Q: The target is a HigA family addiction module antidote protein from Duganella: MEMHDPLHPGEFILEVYLRPQNISGRRAAAQLGVAASTFNRILNGQGRVSPAMAQILSRSLGRSAGSWLAMQEMCDRWQARQRDAA

The starting antibody Fv, numbered sequentially along each chain, is: VH: EVQLVESGGGLVQPGRSLRLSCTASGFTLSNSFMSWVRQAPGKGLEWVAEILSKSLGYHTEYAESVKGRFTISRDDSKSIVYLQMNSLRTEDTALYYCTRYSFEPSSSSYYSYNQTEVWGKGTTVTVSS VL: DIQMTQSPSSVSASVGDRVTITCRASQSIISPLNWYQQKPGKAPKLLIYATSNLQSGVPSRFSGSGSGTDFTLTISSLQPEDFASYFCQQGPGASATFGGGTKVEME

Modelled complex:
């Protein structure tokens, strides 16, 4: 199933989990036990959700690790399609 | 006015199937996260299933208690969300609510967050021999 | 999976009382923590979203606080219409985990 311009998982985390609670990326990264630079890249749409990150997100934000990975995979396929069309 | 109307509940024997429908009006369904939440008589609320918006690929999640037996789906063109319930058990007896959680873009490239603030009236499922 | 333990399961109170209800997460959460009110025969009504934000139309006597694992809902001065059941929920509406509920009854 090919999706047009899917929401990046970092944008989903930022808008659904962090902004409603007024939590910074730095504070969230500390609470998750991950490097702030790594996490902030994900929030900005510059980094990817790895399998290890998906497990960490699942533990602390909920949803299955597979759900987090699926969101990332849709973005990867969209980005690949945009590069091929260019 | 935003409304959710559930239907399809009833009395069935264990092992049988039912299909619940949730008809949505007053909003764009494709932008919404939709879920089913159930409440057994005299008990608390239990999340059952979720289907995400179009922008998140309609990804689904299920409570462990229903995984493999229930399937959530949607038809955005008809503004309907479904819950197919197979292999029903007496423990599935509950009032089933359809709920909406919206995720809409805002100005300045931020998204507006809406909580689970829209609930239907529910439809009753009774699984009994 | 995150488990939400809500306490007390019930409380008997009088009009004017201060009522505090707690939810404890099995591990520190970053997900939003919401509070709902439910009256018999009615669908739940959102009171508080994202720990401390009062939903539009909800009286200011309701407040929420907490972080990490411990969250509270406080009714500063109980009114007759506040006799109801209250539930916490972690997570955005979908994939949510609910607490077991607290019934607030007239003493």
């Amino acid at each position: 199933m090919e999706m047009h311009d899917p929401l990046h998982p970092g944008e989903f985390i930022l808008e659904v989990y962090l902004r409603p609670q007024n939590i910074s990326g730095r504070r969230a990264a500390a609470q998750l036990g991950v490097a702030a630079s790594t996490f902030n890249r994900i929030l900005n749409g510059q980094g990817r959700v790895s399998p290890a990150m998906a497990q960490i997100l699942s533990r602390s934000l909920g949803r299955s690790a597979g759900s987090w990975l699926a969101m990332q995979e849709m973005c990867d396929r969209w980005q690949a399609r945009q590069r091929d069309a260019a | 006015e935003v409304q959710l109307v559930e239907s399809g509940g009833g009395l069935v024997q264990p092992g049988r199937s039912l299909r619940l429908s949730c008809t949505a009006s007053g909003f764009t369904l494709s932008n919404s996260f939709m879920s089913w939440v159930r409440q057994a008589p005299g008990k608390g609320l239990e999340w059952v299933a979720e289907i995400l918006s179009k922008s998140l690929g309609y990804h689904t999640e299920y409570a462990e208690s229903v995984k493999g037996r229930f399937t959530i789906s949607r038809d955005d063109s008809k503004s309907i969300v479904y819950l197919q319930m197979n292999s029903l058990r007496t423990e599935d007896t509950a009032l089933y609510y359809c709920t909406r959680y919206s995720f809409e873009p805002s100005s300045s490239s931020y998204y507006s967050y809406n909580q689970t603030e829209v609930w239907g009236k529910g439809t009753t499922v009774t699984v009994s021999s | 999976d995150i488990q939400m333990t809500q306490s007390p399961s019930s409380v008997s109170a009088s009009v004017g009382d201060r009522v505090t209800i707690t939810c404890r997460a099995s591990q520190s959460i970053i997900s939003p923590l919401n509070w709902y009110q439910q009256k018999p025969g009615k669908a739940p009504k959102l009171l508080i979203y994202a720990t401390s934000n009062l939903q539009s139309g909800v009286p200011s006597r309701f407040s929420g606080s907490g972080s990490g694992t411990d969250f509270t809902l406080t009714i500063s001065s109980l009114q007759p219409e506040d006799f109801a059941s209250y539930f916490c929920q972690q997570g955005p509406g979908a994939s949510a985990t609910f607490g077991g509920g607290t019934k607030v009854e007239m003493e």

A: Every structure and binding effect here is a computed prediction, plausible but not measured.

Q: What happens with VH Ser55Ile and VL Ile30Glu?

A: The design is predicted to bind much more weakly and is dropped. Originally, VH Ser55 makes a backbone hydrogen bond to target Leu7, and VL Ile30 nestles among target Ala28, Gln31, Leu32 and Leu61. The variant cannot be placed reliably, but a charge probably suits that largely hydrophobic pocket poorly.

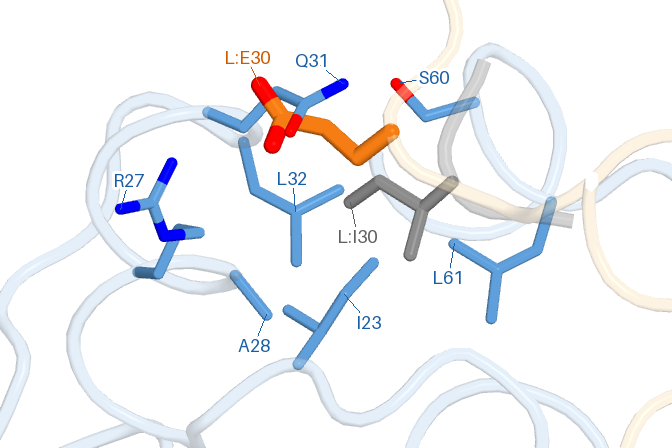
VL Ile30Glu is overlaid on the earlier pose, with the old side chain gray, the new orange, and target residues including Leu32 and Leu61 blue. Only one of the repeated predictions is pictured each time, with dashes for its possible hydrogen bonds; the discussion ignores those that don't recur across predictions.

Q: What about VH Phe33Trp with VL Ser31Gly?

A: This design is predicted to bind more tightly and becomes the parent sequence. The larger VH ring keeps target Phe12 and also reaches Arg63 and Met71. VL Gly31 only grazes target Tyr17 and Leu61, where serine rested. Either broader packing or reduced crowding could explain the gain.

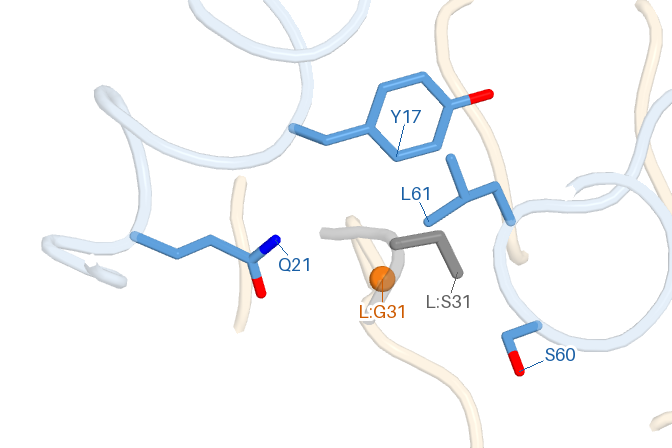
VL Ser31Gly is shown beside target Tyr17 and Leu61.

Q: And VH Leu52Asn and Ser55Val, with VL Ser28Asn and Ala50Ser?

A: Together they are predicted to be harmful, so the parent sequence stays. Both VH positions remain marginal contacts, and VL residue 50 still meets target Pro20. However, VL residue 28 loses its hydrogen bond to target Gln31, and VH Trp33 leaves target Met71.

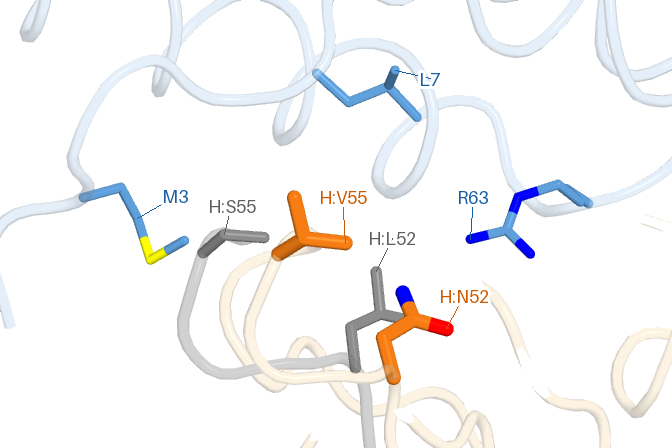
VH Ser55Val and Leu52Asn appear with target Met3, Leu7 and Arg63.

Q: How do VL Gln27Glu and Gly31Met fare?

A: The design is predicted to bind more weakly and is set aside. Glutamate trades a hydrogen bond to the backbone of target Arg59 for a salt bridge, while methionine leans on target Leu61. VH Trp33 and Phe103 both lose contacts, so these local gains may disturb the wider fit.

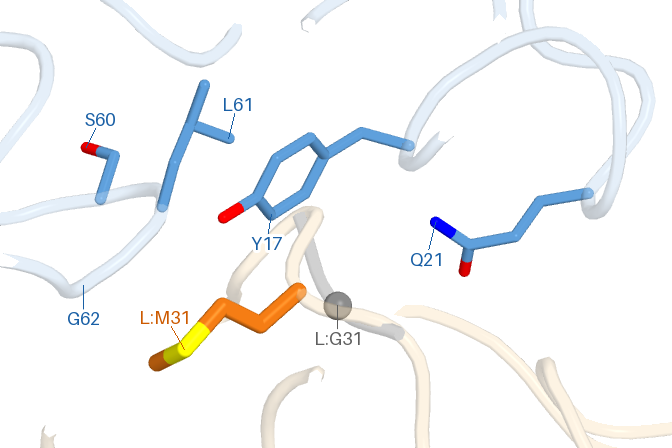
VL Gly31Met is drawn near target Tyr17 and Leu61.

Q: What of VH Tyr101Phe and Glu117Tyr, with VL Pro32Ala and Ala94Ser?

A: The combination is predicted to be helpful, and all four enter the parent sequence. VL Ala32 lies against target Tyr17 as proline did, and VH residue 101 now brushes target Phe12 instead of Val16. The other two positions make no lasting contact. The benefit may be indirect: VH Gln115 gains a hydrogen bond to the target's Val16 backbone, and VL Ile29 meets target Ser60.

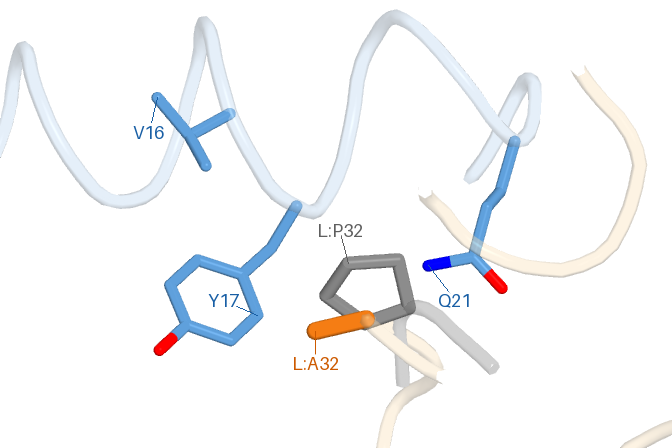
VL Pro32Ala appears with target Val16, Tyr17 and Gln21.

Q: And VH Phe103Leu with Pro105Arg, in CDR-H3?

A: Predicted to bind more tightly, this design becomes the parent sequence. Leucine covers target Glu15 and Val16, whereas phenylalanine covered Leu7, Phe12 and Val16. VH residue 105 has no stable partner before or after. Elsewhere, the VL Gly31 backbone gains a hydrogen bond to target Gln21, suggesting that the interface settles differently.

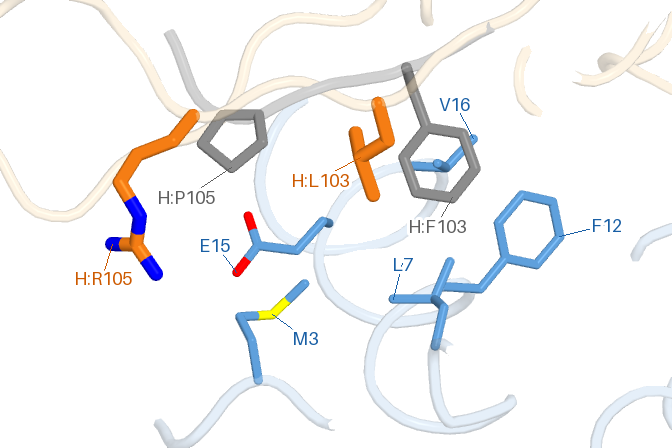
VH Phe103Leu and Pro105Arg are shown with target Phe12, Glu15 and Val16.

Q: What do VH Gly57Leu and VL Ile30Val do?

A: They are predicted to be harmful and are not kept. Leucine reaches target Met74, but the shorter valine loses target Ala28 and Leu32, along with a backbone hydrogen bond to Gln21. It probably underfills the pocket.

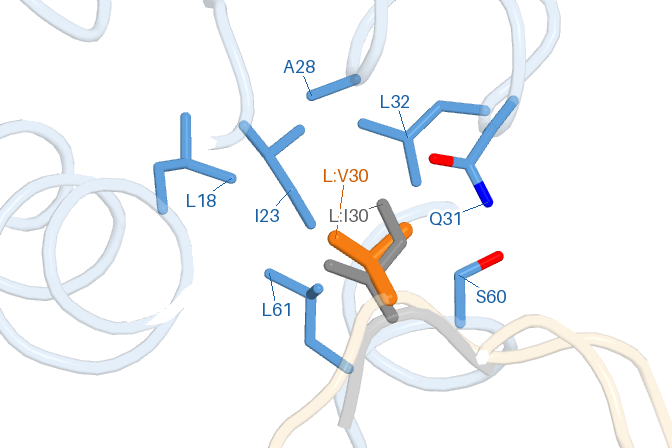
VL Ile30Val is drawn with target Ala28, Leu32 and Leu61.

Q: How about VL Gln27Asp with Ala50Trp?

A: This design is predicted to bind far more weakly and is discarded. Aspartate touches target Arg59 without glutamine's hydrogen bond. Tryptophan spreads beyond target Pro20 onto Val16, Tyr17 and Gln21, while VH Ser55, Phe101 and Leu103 lose contacts. Its bulk may prop VH away from the target.

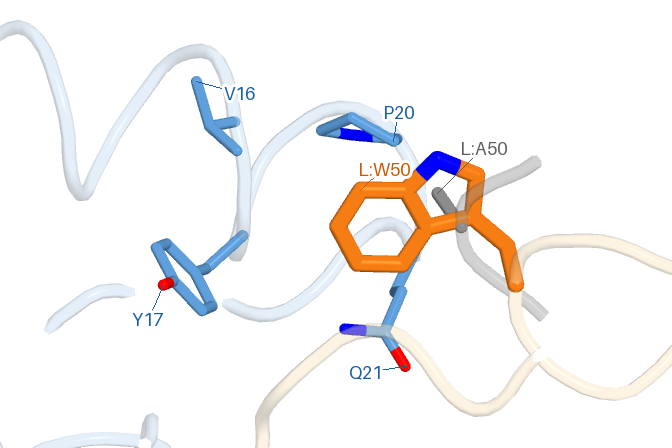
VL Ala50Trp appears beside target Val16, Tyr17, Pro20 and Gln21.

Q: And VH Gln115Tyr with VL Ile30Leu?

A: The pair is predicted to be harmful, leaving the parent sequence unchanged. Tyrosine still touches target Val16 but loses the hydrogen bond to its backbone. Leucine keeps isoleucine's contacts and adds target Ile23, although VL Ile29 loses target Ser60. The missing bond is a plausible cause, but neither replacement is tested alone.

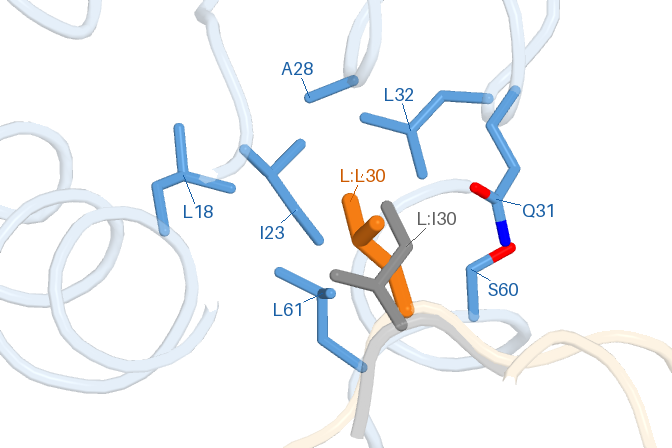
VL Ile30Leu is shown among target Ile23, Leu32 and Leu61.

Q: What follows from VH Leu52Glu and VL Ala32Pro?

A: The design is predicted to bind more weakly and is dropped. Glutamate forms a salt bridge with target Arg63, which leucine only skimmed, and a hydrogen bond to target Ser67. Proline keeps the contact with target Tyr17. Yet VH Trp33 loses target Arg63 and Met71, and VH Phe101 loses target Phe12, perhaps outweighing the polar gains.

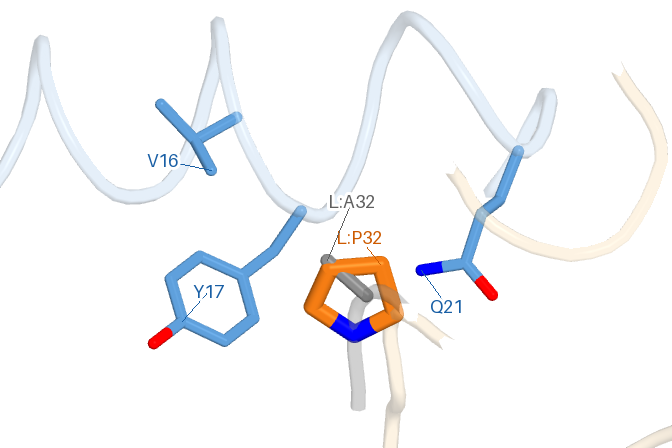
VL Ala32Pro is drawn beside target Val16, Tyr17 and Gln21.

Q: What about VH Leu56Lys and VL Thr51Gln?

A: These are predicted to be harmful together, so neither stays. Lysine retains target Met71, adding a salt bridge to Asp5 and a hydrogen bond to the Pro6 backbone. Glutamine bonds to target Gln21 as threonine did, but also presses against it, possibly explaining why VL Gly31 loses its own bond there.

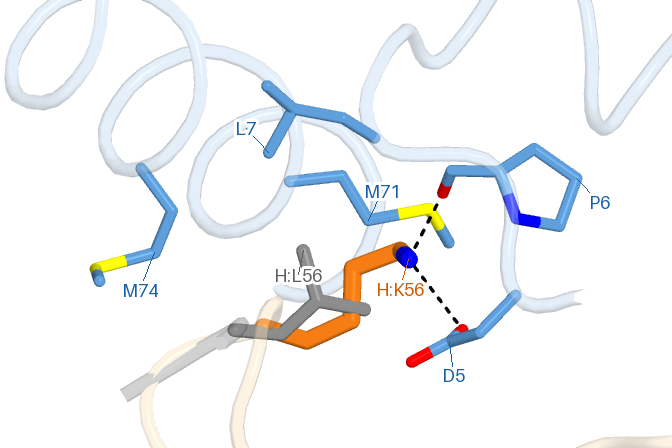
VH Leu56Lys appears with target Asp5, Pro6 and Met71.

Q: And VH Gln115Arg with VL Ile30Tyr?

A: The design is predicted to bind more weakly than the parent sequence, which stands. Arginine bonds to the target backbone at Glu15 instead of Val16. Tyrosine reaches target Leu18 and Ile23 but gives up Ala28, Leu32 and backbone hydrogen bonds to Gln21 and Ser60. The ring may be too large to sit as isoleucine does.

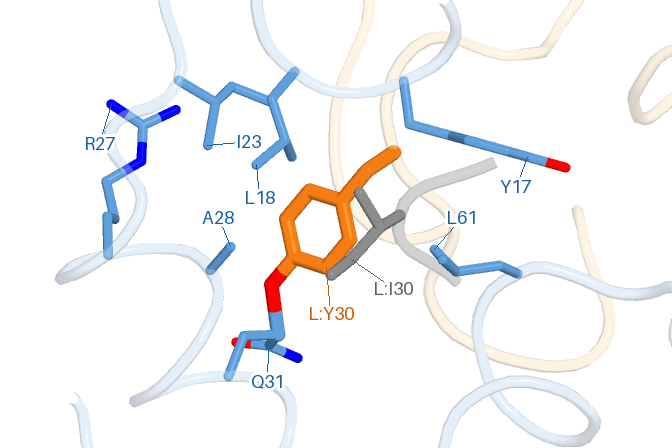
VL Ile30Tyr is shown with target Leu18, Ile23 and Leu61.

Q: How do VH Tyr111Met and Tyr113Phe compare?

A: They are predicted to be harmless, with no clear gain, and are not adopted. VH residue 111 still only brushes target Arg19, and phenylalanine rests on target Glu15 as tyrosine did. Both hydroxyls seem dispensable.

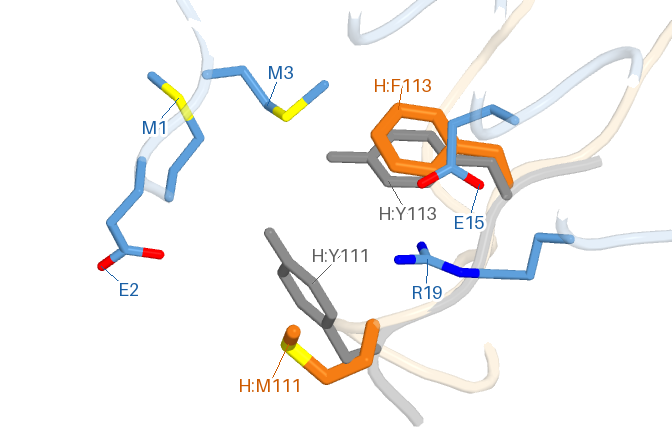
VH Tyr113Phe and Tyr111Met appear near target Glu15 and Arg19.

Q: What of VL Ala50Ser with Gly93Gln?

A: Predicted binding is about the same, so the parent sequence remains. Serine keeps target Pro20 and adds a hydrogen bond to the Val16 backbone. VL residue 93 goes from grazing target Arg63 to bonding with it through its own backbone. These bonds may merely repay the cost of displacing water.

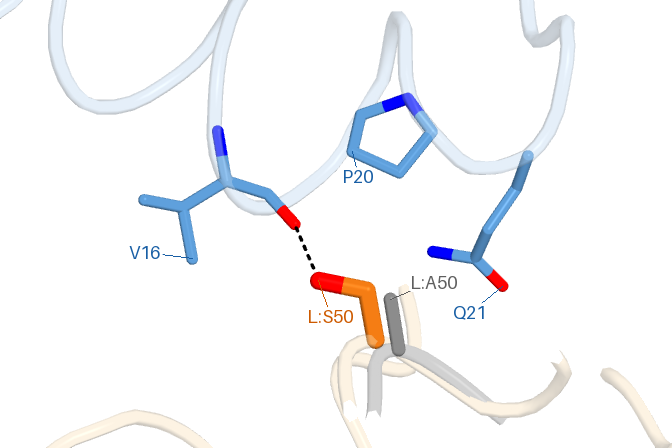
VL Ala50Ser is drawn with target Val16, Pro20 and Gln21.

Q: And VH Gly57Glu with Leu103Ser?

A: This pair is predicted to be harmful and is left out. Glutamate lies against target Met74, which glycine hardly reached, and forms a salt bridge with target Arg77. Serine, though, gives up leucine's hold on target Glu15 and Val16, probably being too small and polar for that helix surface.

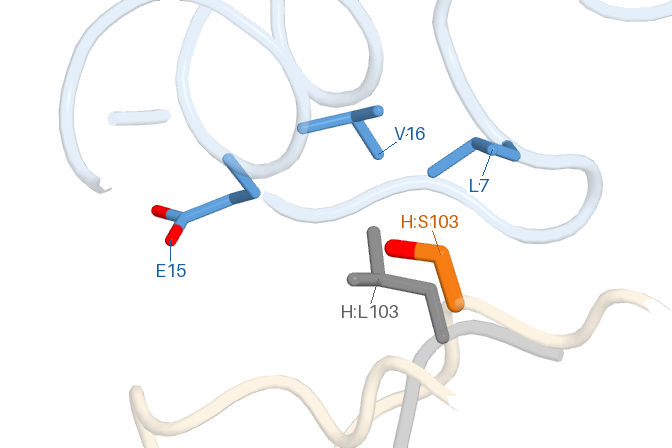
VH Leu103Ser appears with target Leu7, Glu15 and Val16.

Q: What happens with VH Leu52Ile and Phe101Pro?

A: The design is predicted to bind much more weakly and is not retained. Isoleucine skims target Arg63 as leucine did, but proline loses the ring's contact with target Phe12. The binder shifts, and although VH Tyr110, Tyr111 and Tyr113 gain contacts, VH Trp33, Ser55 and Leu103 lose some. Proline's constrained backbone may reshape CDR-H3.

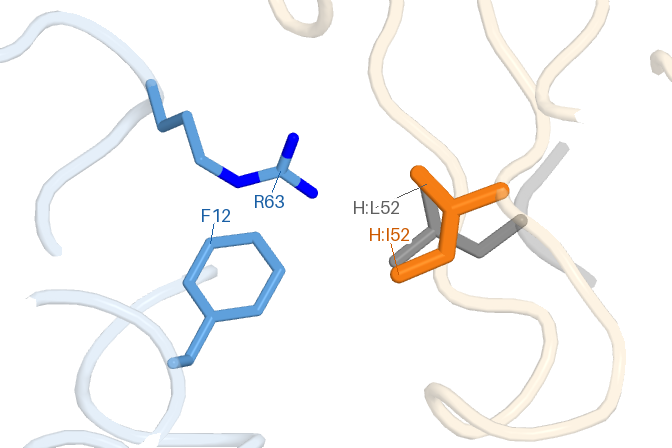
VH Leu52Ile is shown near target Phe12 and Arg63, with the old binder overlaid on the new pose.

Q: Which design is best overall?

A: It carries VH Phe33Trp, Tyr101Phe, Phe103Leu, Pro105Arg and Glu117Tyr, with VL Ser31Gly, Pro32Ala and Ala94Ser. It is predicted to bind far more tightly than the start, with a confidently modelled interface.

Its sequence is: VH: EVQLVESGGGLVQPGRSLRLSCTASGFTLSNSWMSWVRQAPGKGLEWVAEILSKSLGYHTEYAESVKGRFTISRDDSKSIVYLQMNSLRTEDTALYYCTRFSLERSSSSYYSYNQTYVWGKGTTVTVSS VL: DIQMTQSPSSVSASVGDRVTITCRASQSIIGALNWYQQKPGKAPKLLIYATSNLQSGVPSRFSGSGSGTDFTLTISSLQPEDFASYFCQQGPGSSATFGGGTKVEME

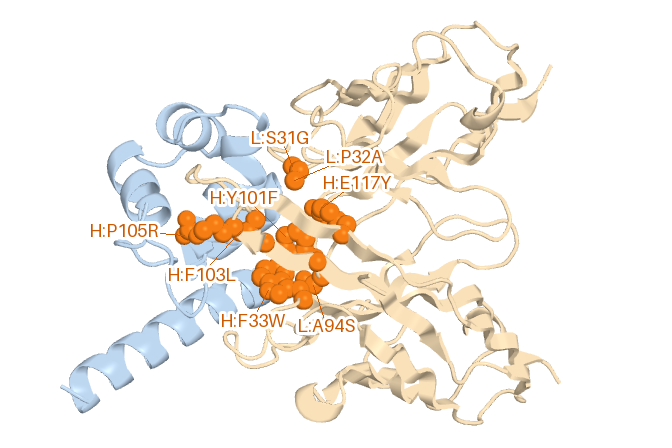
The whole complex shows the target in pale blue and the binder in pale orange, with side chains changed from the start as orange spheres.

Q: What does this target want from a binder?

A: The predictions favor fitted hydrophobic packing supported by backbone hydrogen bonds, though replacements come in groups, so individual preferences are inferences. In VH, that means aromatic Trp33 and Phe101 against target Phe12, Leu56 on target Met71, Leu103 over target Glu15 and Val16, and Gln115 bonding to that valine's backbone. Acidic VH Glu50 pairs with target Arg63.

In VL, they favor Ile30 in the target's Ala28, Leu32 and Leu61 pocket, Gln27 bonding to the target's Arg59 backbone, and small residues at 31, 32 and 50 beside target Tyr17, Pro20 and Gln21.

They disfavor charged, shorter or aromatic side chains at VL 30, bulk at VL 31 or 50, proline at VH 101, and new salt bridges gained at the expense of existing packing.